The target was a DUF1643 domain-containing protein.

Target sequence: MSAVISPCEKYRYLLRRGGNDPLPFVMLNPSTADANTDDPTIRRCLGFAKREGRNGIVVANLYGFRTAYPAQLKSAAAEGFDVVGENNDYYLAMLSQMYPAVVCAWGAGLDDRMRQVRIEKLKRLMTPHCNLLCFGTTREGHPRHPLYLKGDAPLVEFKP

Starting minibinder sequence: QRLTDEDKIRLAREHVPALRRARRRTGGLPSLDTARRRIAEQLRAEGHPELVPLFDEMFDVFFDDPPRFRPD

Predicted structure:
Amino acid sequence: MSAVISPCEKYRYLLRRGGNDPLPFVMLNPSTADANTDDPTIRRCLGFAKREGRNGIVVANLYGFRTAYPAQLKSAAAEGFDVVGENNDYYLAMLSQMYPAVVCAWGAGLDDRMRQVRIEKLKRLMTPHCNLLCFGTTREGHPRHPLYLKGDAPLVEFKP
Amino acid sequence: QRLTDEDKIRLAREHVPALRRARRRTGGLPSLDTARRRIAEQLRAEGHPELVPLFDEMFDVFFDDPPRFRPD
């Protein structure tokens, strides 16, 4: 099994691709990709994992709700929809117990207040026992989404 | 009965390290299968059988059948 998708199929809490020494990522939210379908973001992450000497990836998210567009995430939340998902924080906590570090790569595509609420939760779940990393930040300090990274972007400490 | 977020986080913090330790000691199965069963029995004995499916799901992703790396 290479993905954890909720029974209602509206949430994806984890995606795993490749071997048993993966580079773990935390992104904004899942696309519609599943265990058997790659998208450009996943291909980009696999390329960075290989560069870092890893043989796969594991992807978790600030929000478990499956959508391709941050605007849909924001509008669903404004309508009172649960965009995090019942088990998302469990899988974030589990990720922090499995790996000594994770790569933050959620980008800047969401409302600042919404993003900050999840960042504070992530910090409580993962630090200080799990180090937060990124491949670089925007001017405003957001960890860049994998599709917008230069291929030579170094892996560095991320302090949210 | 719905699990609280704190119950789910405690489950992750308690059981994932135990599985990782079991895997290191024996290099995998069957000791890993034994650790899986013992954790599930402990959850039931503590009165939390509803946590067993959540634990099994995590195990299936990380310990039982990991996918192979595919080059692009």

Every structure and binding outcome described here was predicted by computation, and none was measured.

## Step 1: Ile9→Tyr

Once Ile9→Tyr was introduced, the predicted interaction with the target weakened. Ile9, in the binder's first helix, had rested against target Ala93 and Leu125, whereas the variant could not be placed reliably. A bulky ring with a polar tip may have fitted poorly on this small aliphatic patch. The starting design remained the template, the best design so far and the basis for the next swap.

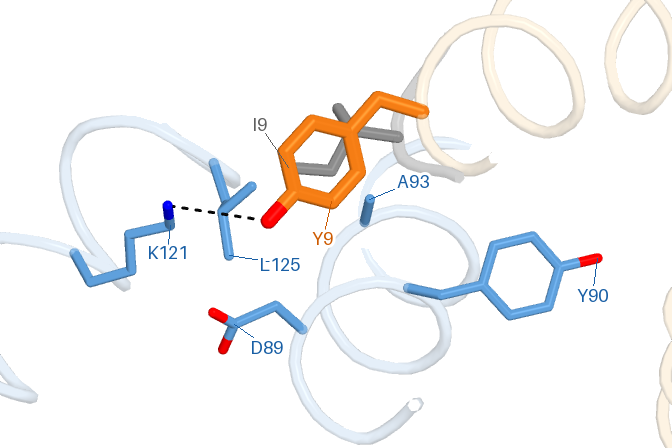
Ile9→Tyr is shown with the old side chain in gray, the new one in orange and target residues, including Ala93 and Leu125, in blue. Dashes in these pictures mark polar contacts in a single prediction; the description keeps to bonds found in a majority of the models.

## Step 2: Pro67→Tyr

The Pro67→Tyr variant brought no predicted gain or loss. The loop proline had grazed target Arg16, and tyrosine only grazed target Asn20 instead, so the larger ring apparently found little to hold. Binder Val61 gained packing against target Arg16, but the template stayed as it was.

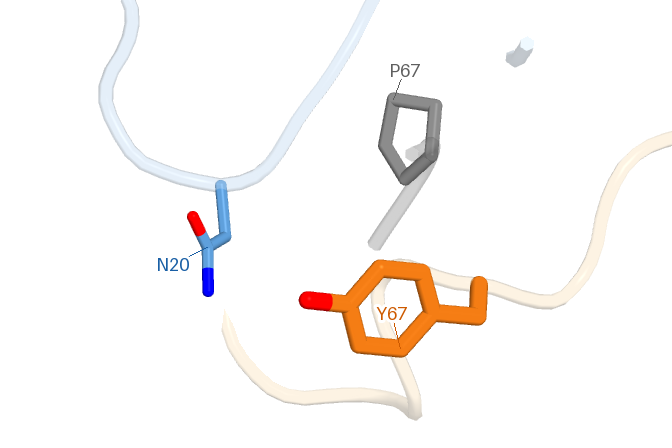
Pro67→Tyr is shown near target Asn20, with the old binder laid onto the new pose.

## Step 3: Val16→Met and Glu57→Trp

The verdict on Val16→Met with Glu57→Trp was much worse predicted binding, and both were dropped. Val16, in helix 1, had nestled among target Met94, Gln97 and Met98. Glu57, in helix 3, had lain against target Val4 and Tyr91 and hydrogen-bonded to the latter. The variant had no dependable pose. Both replacements were larger, so crowding was plausible at either site.

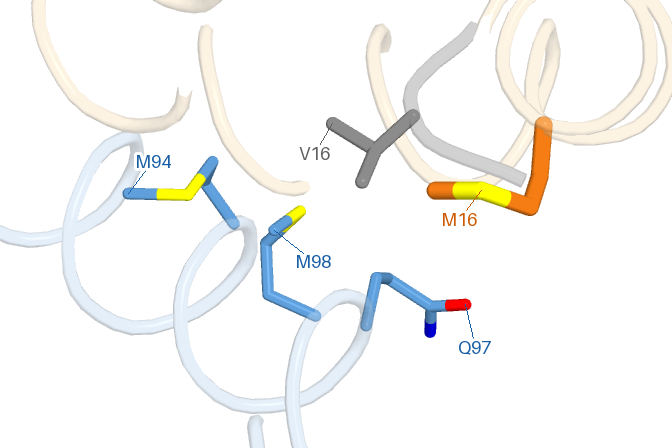
Val16→Met is shown by target Met94, Gln97 and Met98, with the variant laid onto the earlier pose.

## Step 4: Pro17→Ser and Arg20→Lys

When Pro17→Ser and Arg20→Lys entered the template, predicted binding improved. Lys20 kept arginine's hydrogen bond to the backbone of target Gln97 but lost its packing against Met98, and Ser17 gave up proline's faint contact with Gln97. Elsewhere, binder Leu54 gained a backbone hydrogen bond to target Tyr91, and binder Val61 traded packing against target Val4 for Arg16. Binder Lys8 lost its hydrogen bond to the backbone of target Glu86, and binder Leu11 left target Tyr90.

Proline cannot donate a backbone hydrogen bond, so its removal may have relaxed helix 1, though neither swap was tested alone. Both were carried into the new template.

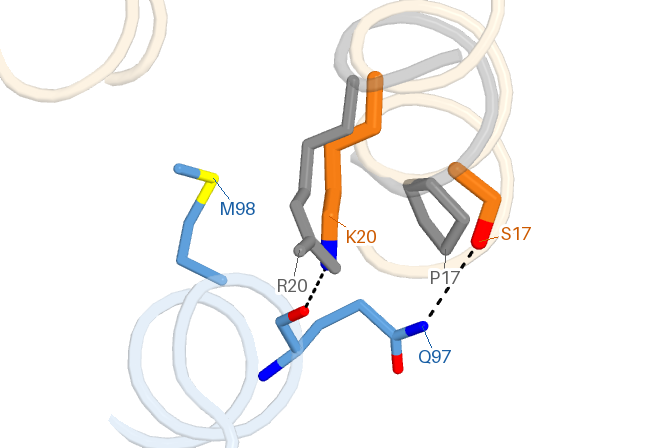
Pro17→Ser and Arg20→Lys are shown with target Gln97 and Met98.

## Step 5: Arg25→Glu

Against the target, the Arg25→Glu form was predicted to perform on a par with the template. This loop position made no lasting target contact with either side chain, which probably explained why reversing its charge mattered so little. The swap was not kept.

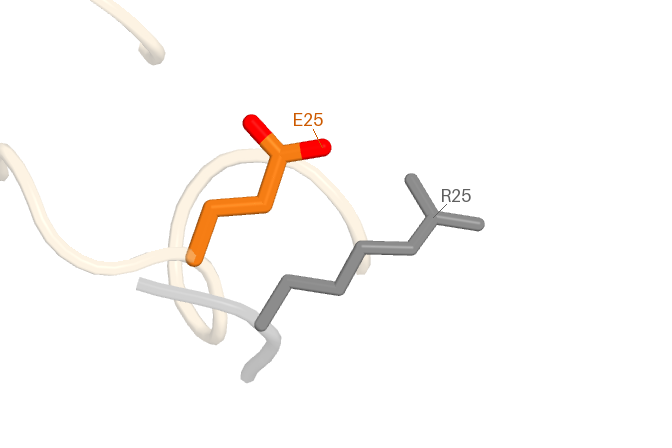
Arg25→Glu is shown with no target residue close enough to draw.

## Step 6: Phe69→Trp and Asp72→Trp

Once Phe69→Trp and Asp72→Trp were introduced, the predicted interaction stayed much the same. In the binder's tail, position 69 lost a light touch on target Gly18. Trp72, unlike the aspartate, reached target Gly18, Leu46 and Asn55 and hydrogen-bonded to the Asn55 backbone. The cost of pinning down a flexible chain end may have offset these contacts. Neither swap was retained.

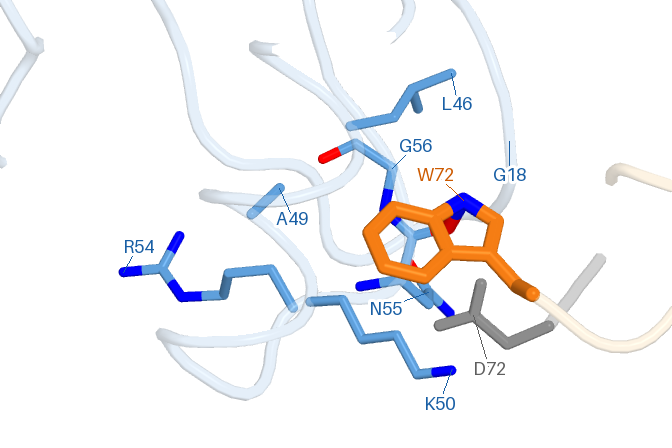
Asp72→Trp is shown with target residues including Gly18, Leu46 and Asn55.

## Step 7: Met58→Glu and Phe69→Asn

The variant with Met58→Glu and Phe69→Asn was one to drop, with far poorer predicted binding. Met58, in helix 3, had sat against target Tyr91 and Met94, while Phe69 had only skimmed target Gly18. No trustworthy pose emerged afterwards. Burying a carboxylate on a hydrophobic surface is costly because it must shed its water, which made Glu58 a suspect, but the tail swap could also have contributed.

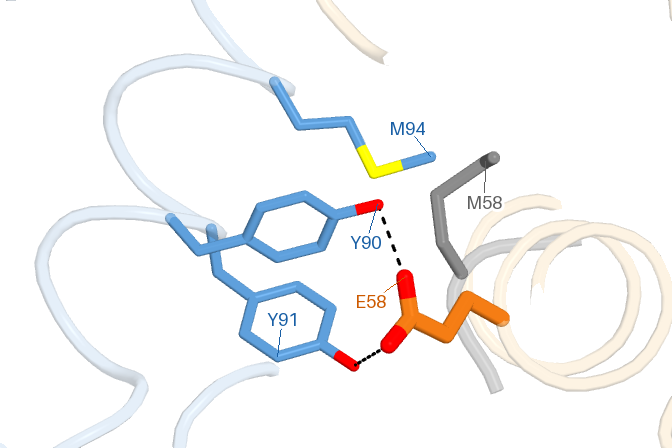
Met58→Glu is shown with target Tyr90, Tyr91 and Met94.

## Step 8: Arg13→Phe and Asp72→Glu

For Arg13→Phe with Asp72→Glu, the computed verdict was much worse binding, and the pair was discarded. Arg13, in helix 1, had leaned on target Gln97, whereas Asp72 had no regular partner. The variant's placement was uncertain. A rigid, nonpolar ring beside that glutamine seemed a likelier cause than a slightly longer acid in the tail, although the two were not separated.

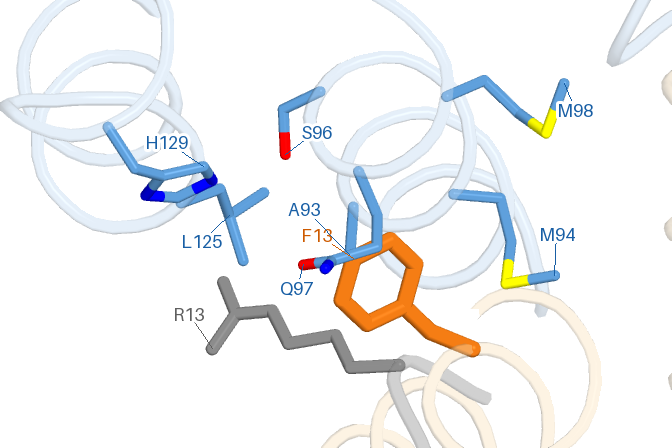
Arg13→Phe is shown near target Ala93, Gln97 and Leu125, with the variant laid onto the earlier pose.

## Step 9: Met58→Asp

When Met58→Asp was introduced into the template, predicted binding held steady. The binder shifted, and Asp58 just reached target Ser2 instead of occupying methionine's place on Tyr91 and Met94. Binder Leu51 now met target Tyr90, and binder Phe59 met target Leu14 and Arg16. In exchange, binder Leu54 and Phe62 left target Asn87 and Leu14, respectively, and binder Val61 lost its backbone hydrogen bond to target Arg16.

The new packing seemingly compensated, so an acid at position 58 was not by itself enough to explain step 7. The template kept methionine.

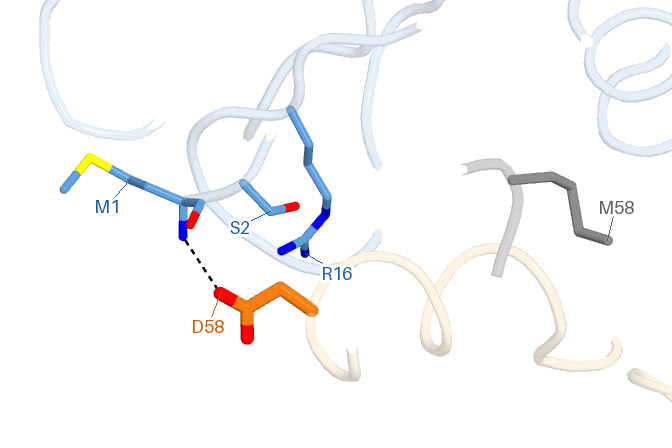
Met58→Asp is shown with target Met1, Ser2 and Arg16, with the old binder laid onto the new pose.

## Step 10: Arg13→Gln and Ser17→Val

The form carrying Arg13→Gln and Ser17→Val was predicted to bind about as well as the template and was not adopted. Gln13 still lay against target Gln97, which Val17 also brushed. Binder Lys8 regained a salt bridge with target Glu86, and binder Ile9 moved from target Leu125 to Tyr90. Binder Val16 lost contact with target Gln97, and binder Leu54 lost its hydrogen bond to target Tyr91. A fairly long polar side chain appeared sufficient at position 13, even without a charge.

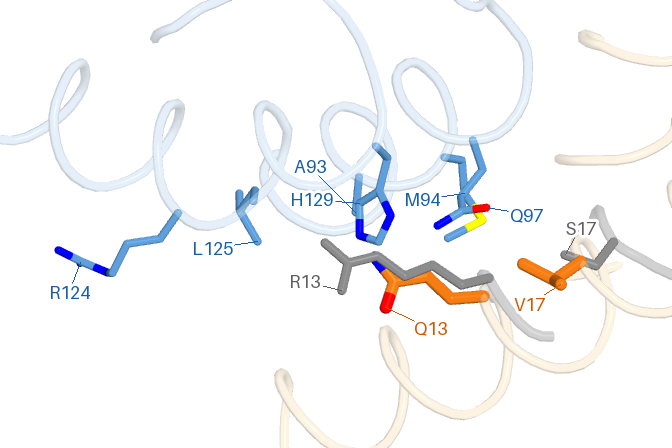
Arg13→Gln and Ser17→Val are shown with target residues including Ala93, Met94 and Gln97.

## Step 11: Ile9→Met and Arg13→Met

Once Ile9→Met and Arg13→Met were introduced, the modelled interaction weakened sharply, and both were rejected. Ile9 had contacted target Leu125 and Arg13 target Gln97, but the variant had no convincing bound arrangement. Methionine offers neither isoleucine's compact branching nor arginine's polar end, and either loss could have unsettled helix 1 on the target.

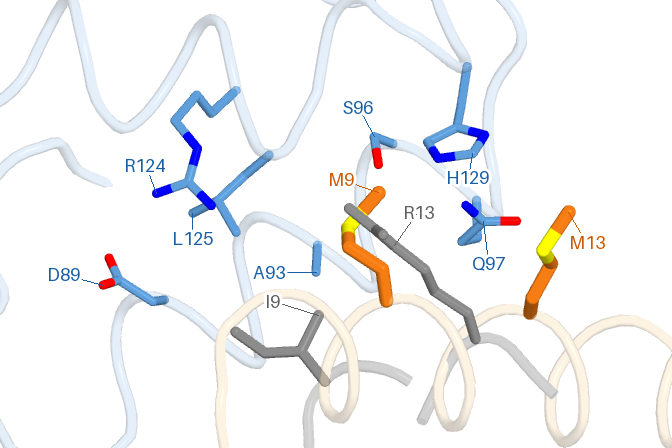
Ile9→Met and Arg13→Met are shown with target residues including Ala93, Gln97 and Leu125.

## Step 12: Glu57→Tyr and Phe63→Leu

The variant with Glu57→Tyr and Phe63→Leu came out even in predicted binding, leaving the template unchanged. Tyr57 met target Val4 just as glutamate had, while the smaller Leu63 no longer reached target Met98. This suggested that position 57 could accept a ring and that the Phe63 contact was dispensable, unless opposing effects had cancelled.

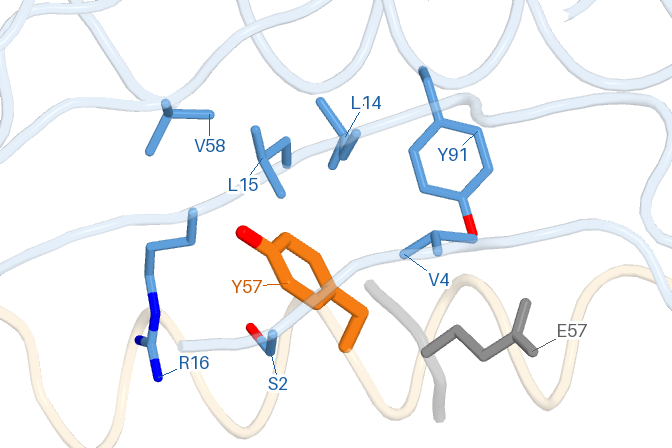
Glu57→Tyr is shown with target residues including Val4, Leu14 and Tyr91.

## Step 13: Asp60→Leu

The verdict on Asp60→Leu was steady predicted binding. Asp60, in helix 3, had no persistent target contact, and leucine reached only the fringes of target Ser2 and Arg16. Those polar neighbours probably offered a hydrophobic side chain little to bury itself against. The swap was set aside.

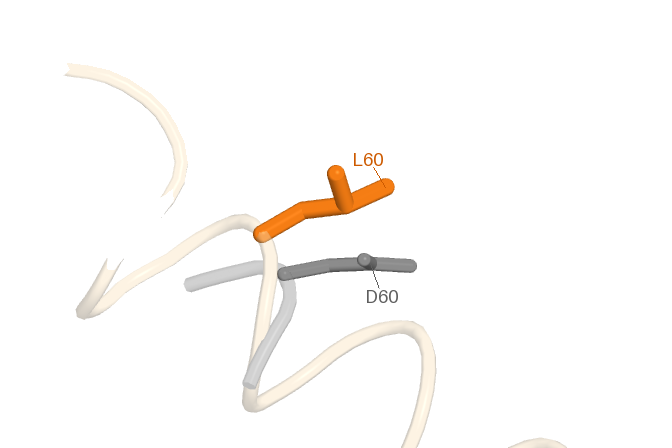
Asp60→Leu is shown with no target residue within drawing range.

## Step 14: Arg13→Ala and Phe69→Val

When Arg13→Ala and Phe69→Val were introduced, predicted binding declined steeply, and neither was kept. Arg13 had lain along target Gln97 and Phe69 had lightly touched target Gly18, but the variant could not be positioned with confidence. As in steps 8 and 11, a nonpolar residue at position 13 accompanied a large loss. However, step 7 had also removed the ring at position 69 and fared badly, so either swap could have mattered.

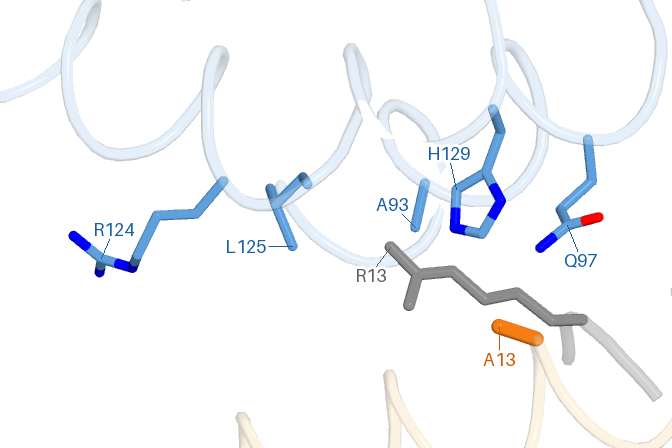
Arg13→Ala is shown with target residues including Ala93, Gln97 and His129.

## Step 15: Glu6→Asp and Lys8→Ile

Against the target, the form with Glu6→Asp and Lys8→Ile was predicted to perform far better than the template. Near the start of helix 1, Glu6 had lacked a stable partner, whereas Asp6 formed a salt bridge with target Arg124. Lys8 had been only loosely in touch with target Glu86 and Tyr90, whereas Ile8 settled against target Asp89. Binder Asp5 also gained contact with target Arg124, and binder Lys20 added a hydrogen bond to the backbone of target Met98.

Gains at both ends suggested that the whole helix was better seated, although the credit could not be divided between the swaps. This variant became the template.

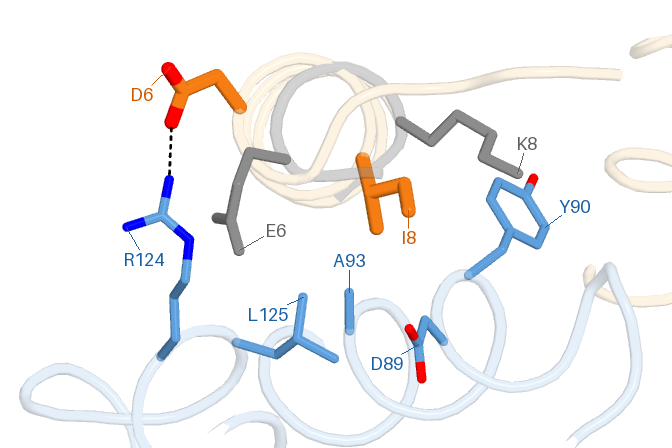
Glu6→Asp and Lys8→Ile are shown near target Asp89, Tyr90 and Arg124, with the old binder laid onto the new pose.

## Step 16: Glu57→Arg

Once Glu57→Arg was introduced, the predicted interaction strengthened, and the swap was carried forward. Arginine lay against target Val4 as glutamate had, and nearby binder Phe55 gained a backbone hydrogen bond to target Tyr90. Arg57 formed no salt bridge with the target, so its length or reversed charge may have helped indirectly, by adjusting how helix 3 sat.

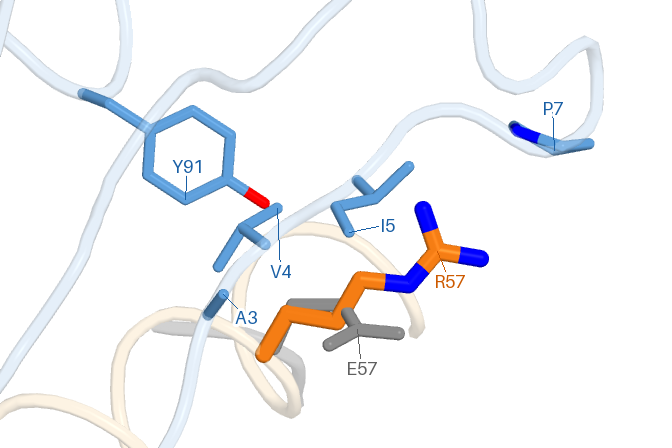
Glu57→Arg is shown with target residues including Val4, Ile5 and Tyr91.

## Step 17: Arg57→Met

The Arg57→Met variant was predicted to bind worse and was dropped. Methionine preserved the contact with target Val4, but target Tyr90 lost both its packing with binder Leu54 and its hydrogen bond to the backbone of binder Phe55. Every side chain with a reliable pose at position 57 had reached Val4, so arginine's advantage probably came from its extended, positively charged end.

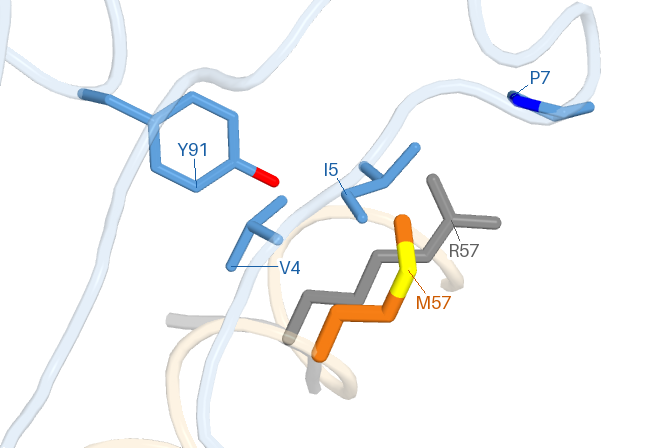
Arg57→Met is shown with target Val4, Ile5, Pro7 and Tyr91.

## Step 18: Pro67→Tyr

The verdict on Pro67→Tyr in this template was far worse predicted binding, so proline stayed. Pro67 had been in marginal contact with target Asn20, and tyrosine found no lasting partner. Binder Phe55 lost its hydrogen bond to target Tyr90, while binder Val16 gained contact with target Met94. These changes hardly explained so large a fall. The same swap had been neutral in step 2, so proline's stiffness perhaps mattered only once the rest of the binder had changed.

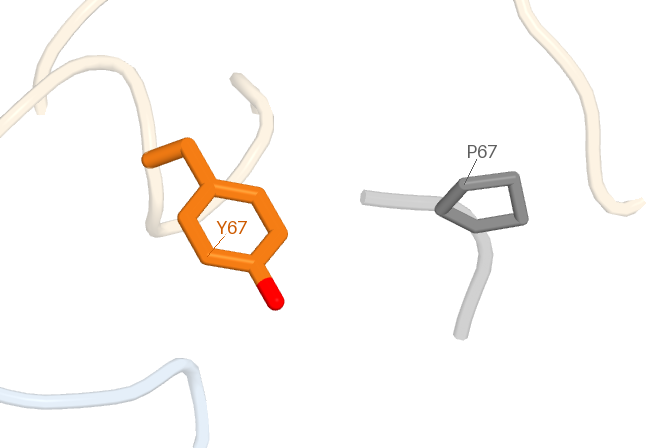
Pro67→Tyr is shown with the old binder laid onto the new pose and no target residue near enough to draw.

## Step 19: Ser31→Ala

When Ser31→Ala was introduced into the template, predicted binding declined, and the swap was rejected. Neither residue at this loop position engaged the target consistently. Even so, binder Phe55 lost its hydrogen bond to target Tyr90 and binder Val61 left target Leu14, while binder Val16 picked up target Met94. The effect was presumably indirect, perhaps because the serine hydroxyl had supported the binder's own fold.

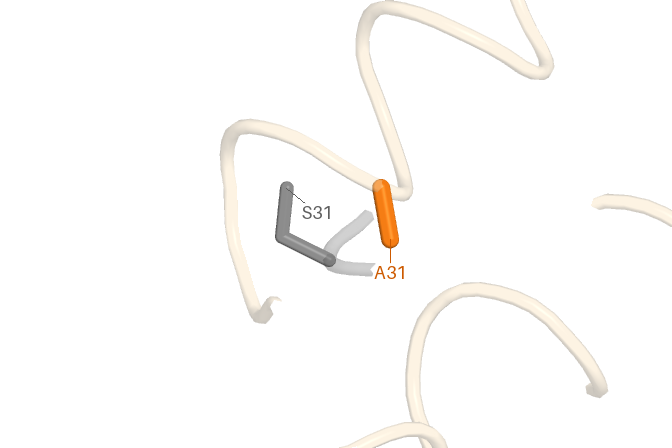
Ser31→Ala is shown with no target residue close enough to appear.

## The resulting design

The best design overall came from step 16 and carried Glu6→Asp, Lys8→Ile, Pro17→Ser, Arg20→Lys and Glu57→Arg. It was predicted to bind far better than the starting design, and its interface was modelled with confidence.

Final sequence: QRLTDDDIIRLAREHVSALKRARRRTGGLPSLDTARRRIAEQLRAEGHPELVPLFDRMFDVFFDDPPRFRPD

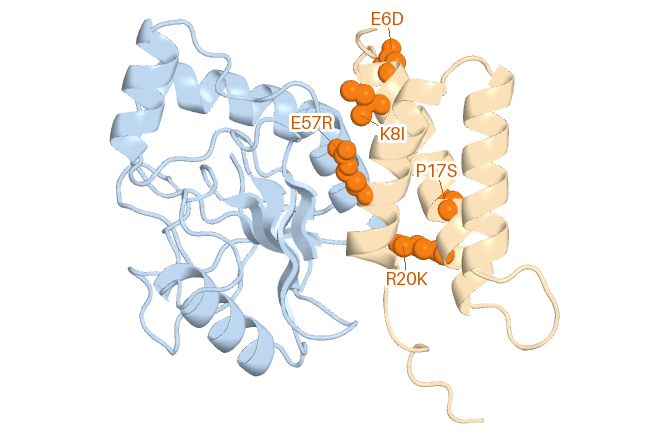
The whole final complex is shown with the target in pale blue, the binder in pale orange and the side chains that differ from the start as orange spheres.

## What the predictions favored

On binder helix 1, the predictions favored short acids at the start, with Asp5 pairing with target Lys121 and Arg124 despite lying near target Asp89, and Asp6 also pairing with Arg124. Compact nonpolar residues followed, as Ile8, Ile9, Ala12 and Val16 covered target Asp89, Leu125, Ala93, Met94, Gln97 and Met98. Position 13 fared best with a long polar side chain, arginine or glutamine, against target Gln97, and Lys20 donated hydrogen bonds to the target backbone at Gln97 and Met98.

On helix 3, the favored design presented a hydrophobic face. Leu54 and Met58 covered the region around target Tyr90, Tyr91 and Met94, Val61 met target Leu14 and Arg16, and Phe62 sat among target Leu14, Val58, Leu95, Met98 and Tyr99. The backbones of binder Leu54, Phe55 and Val61 added hydrogen bonds. Of these positions only 58 was varied, so the case for the others rested on modelled contacts. Arginine was preferred at position 57, beside target Val4.

The predictions argued against tyrosine at binder position 9 and, in the final design, against Ser31→Ala and Pro67→Tyr. Paired swaps warned less directly against nonpolar residues at 13, methionine at 9 or 16, tryptophan at 57, glutamate at 58 and loss of the ring at 69. Extra hydrophobic contact at the margins, from positions 60 and 72, brought no predicted benefit, and every gain came from swaps within the two helices facing the target.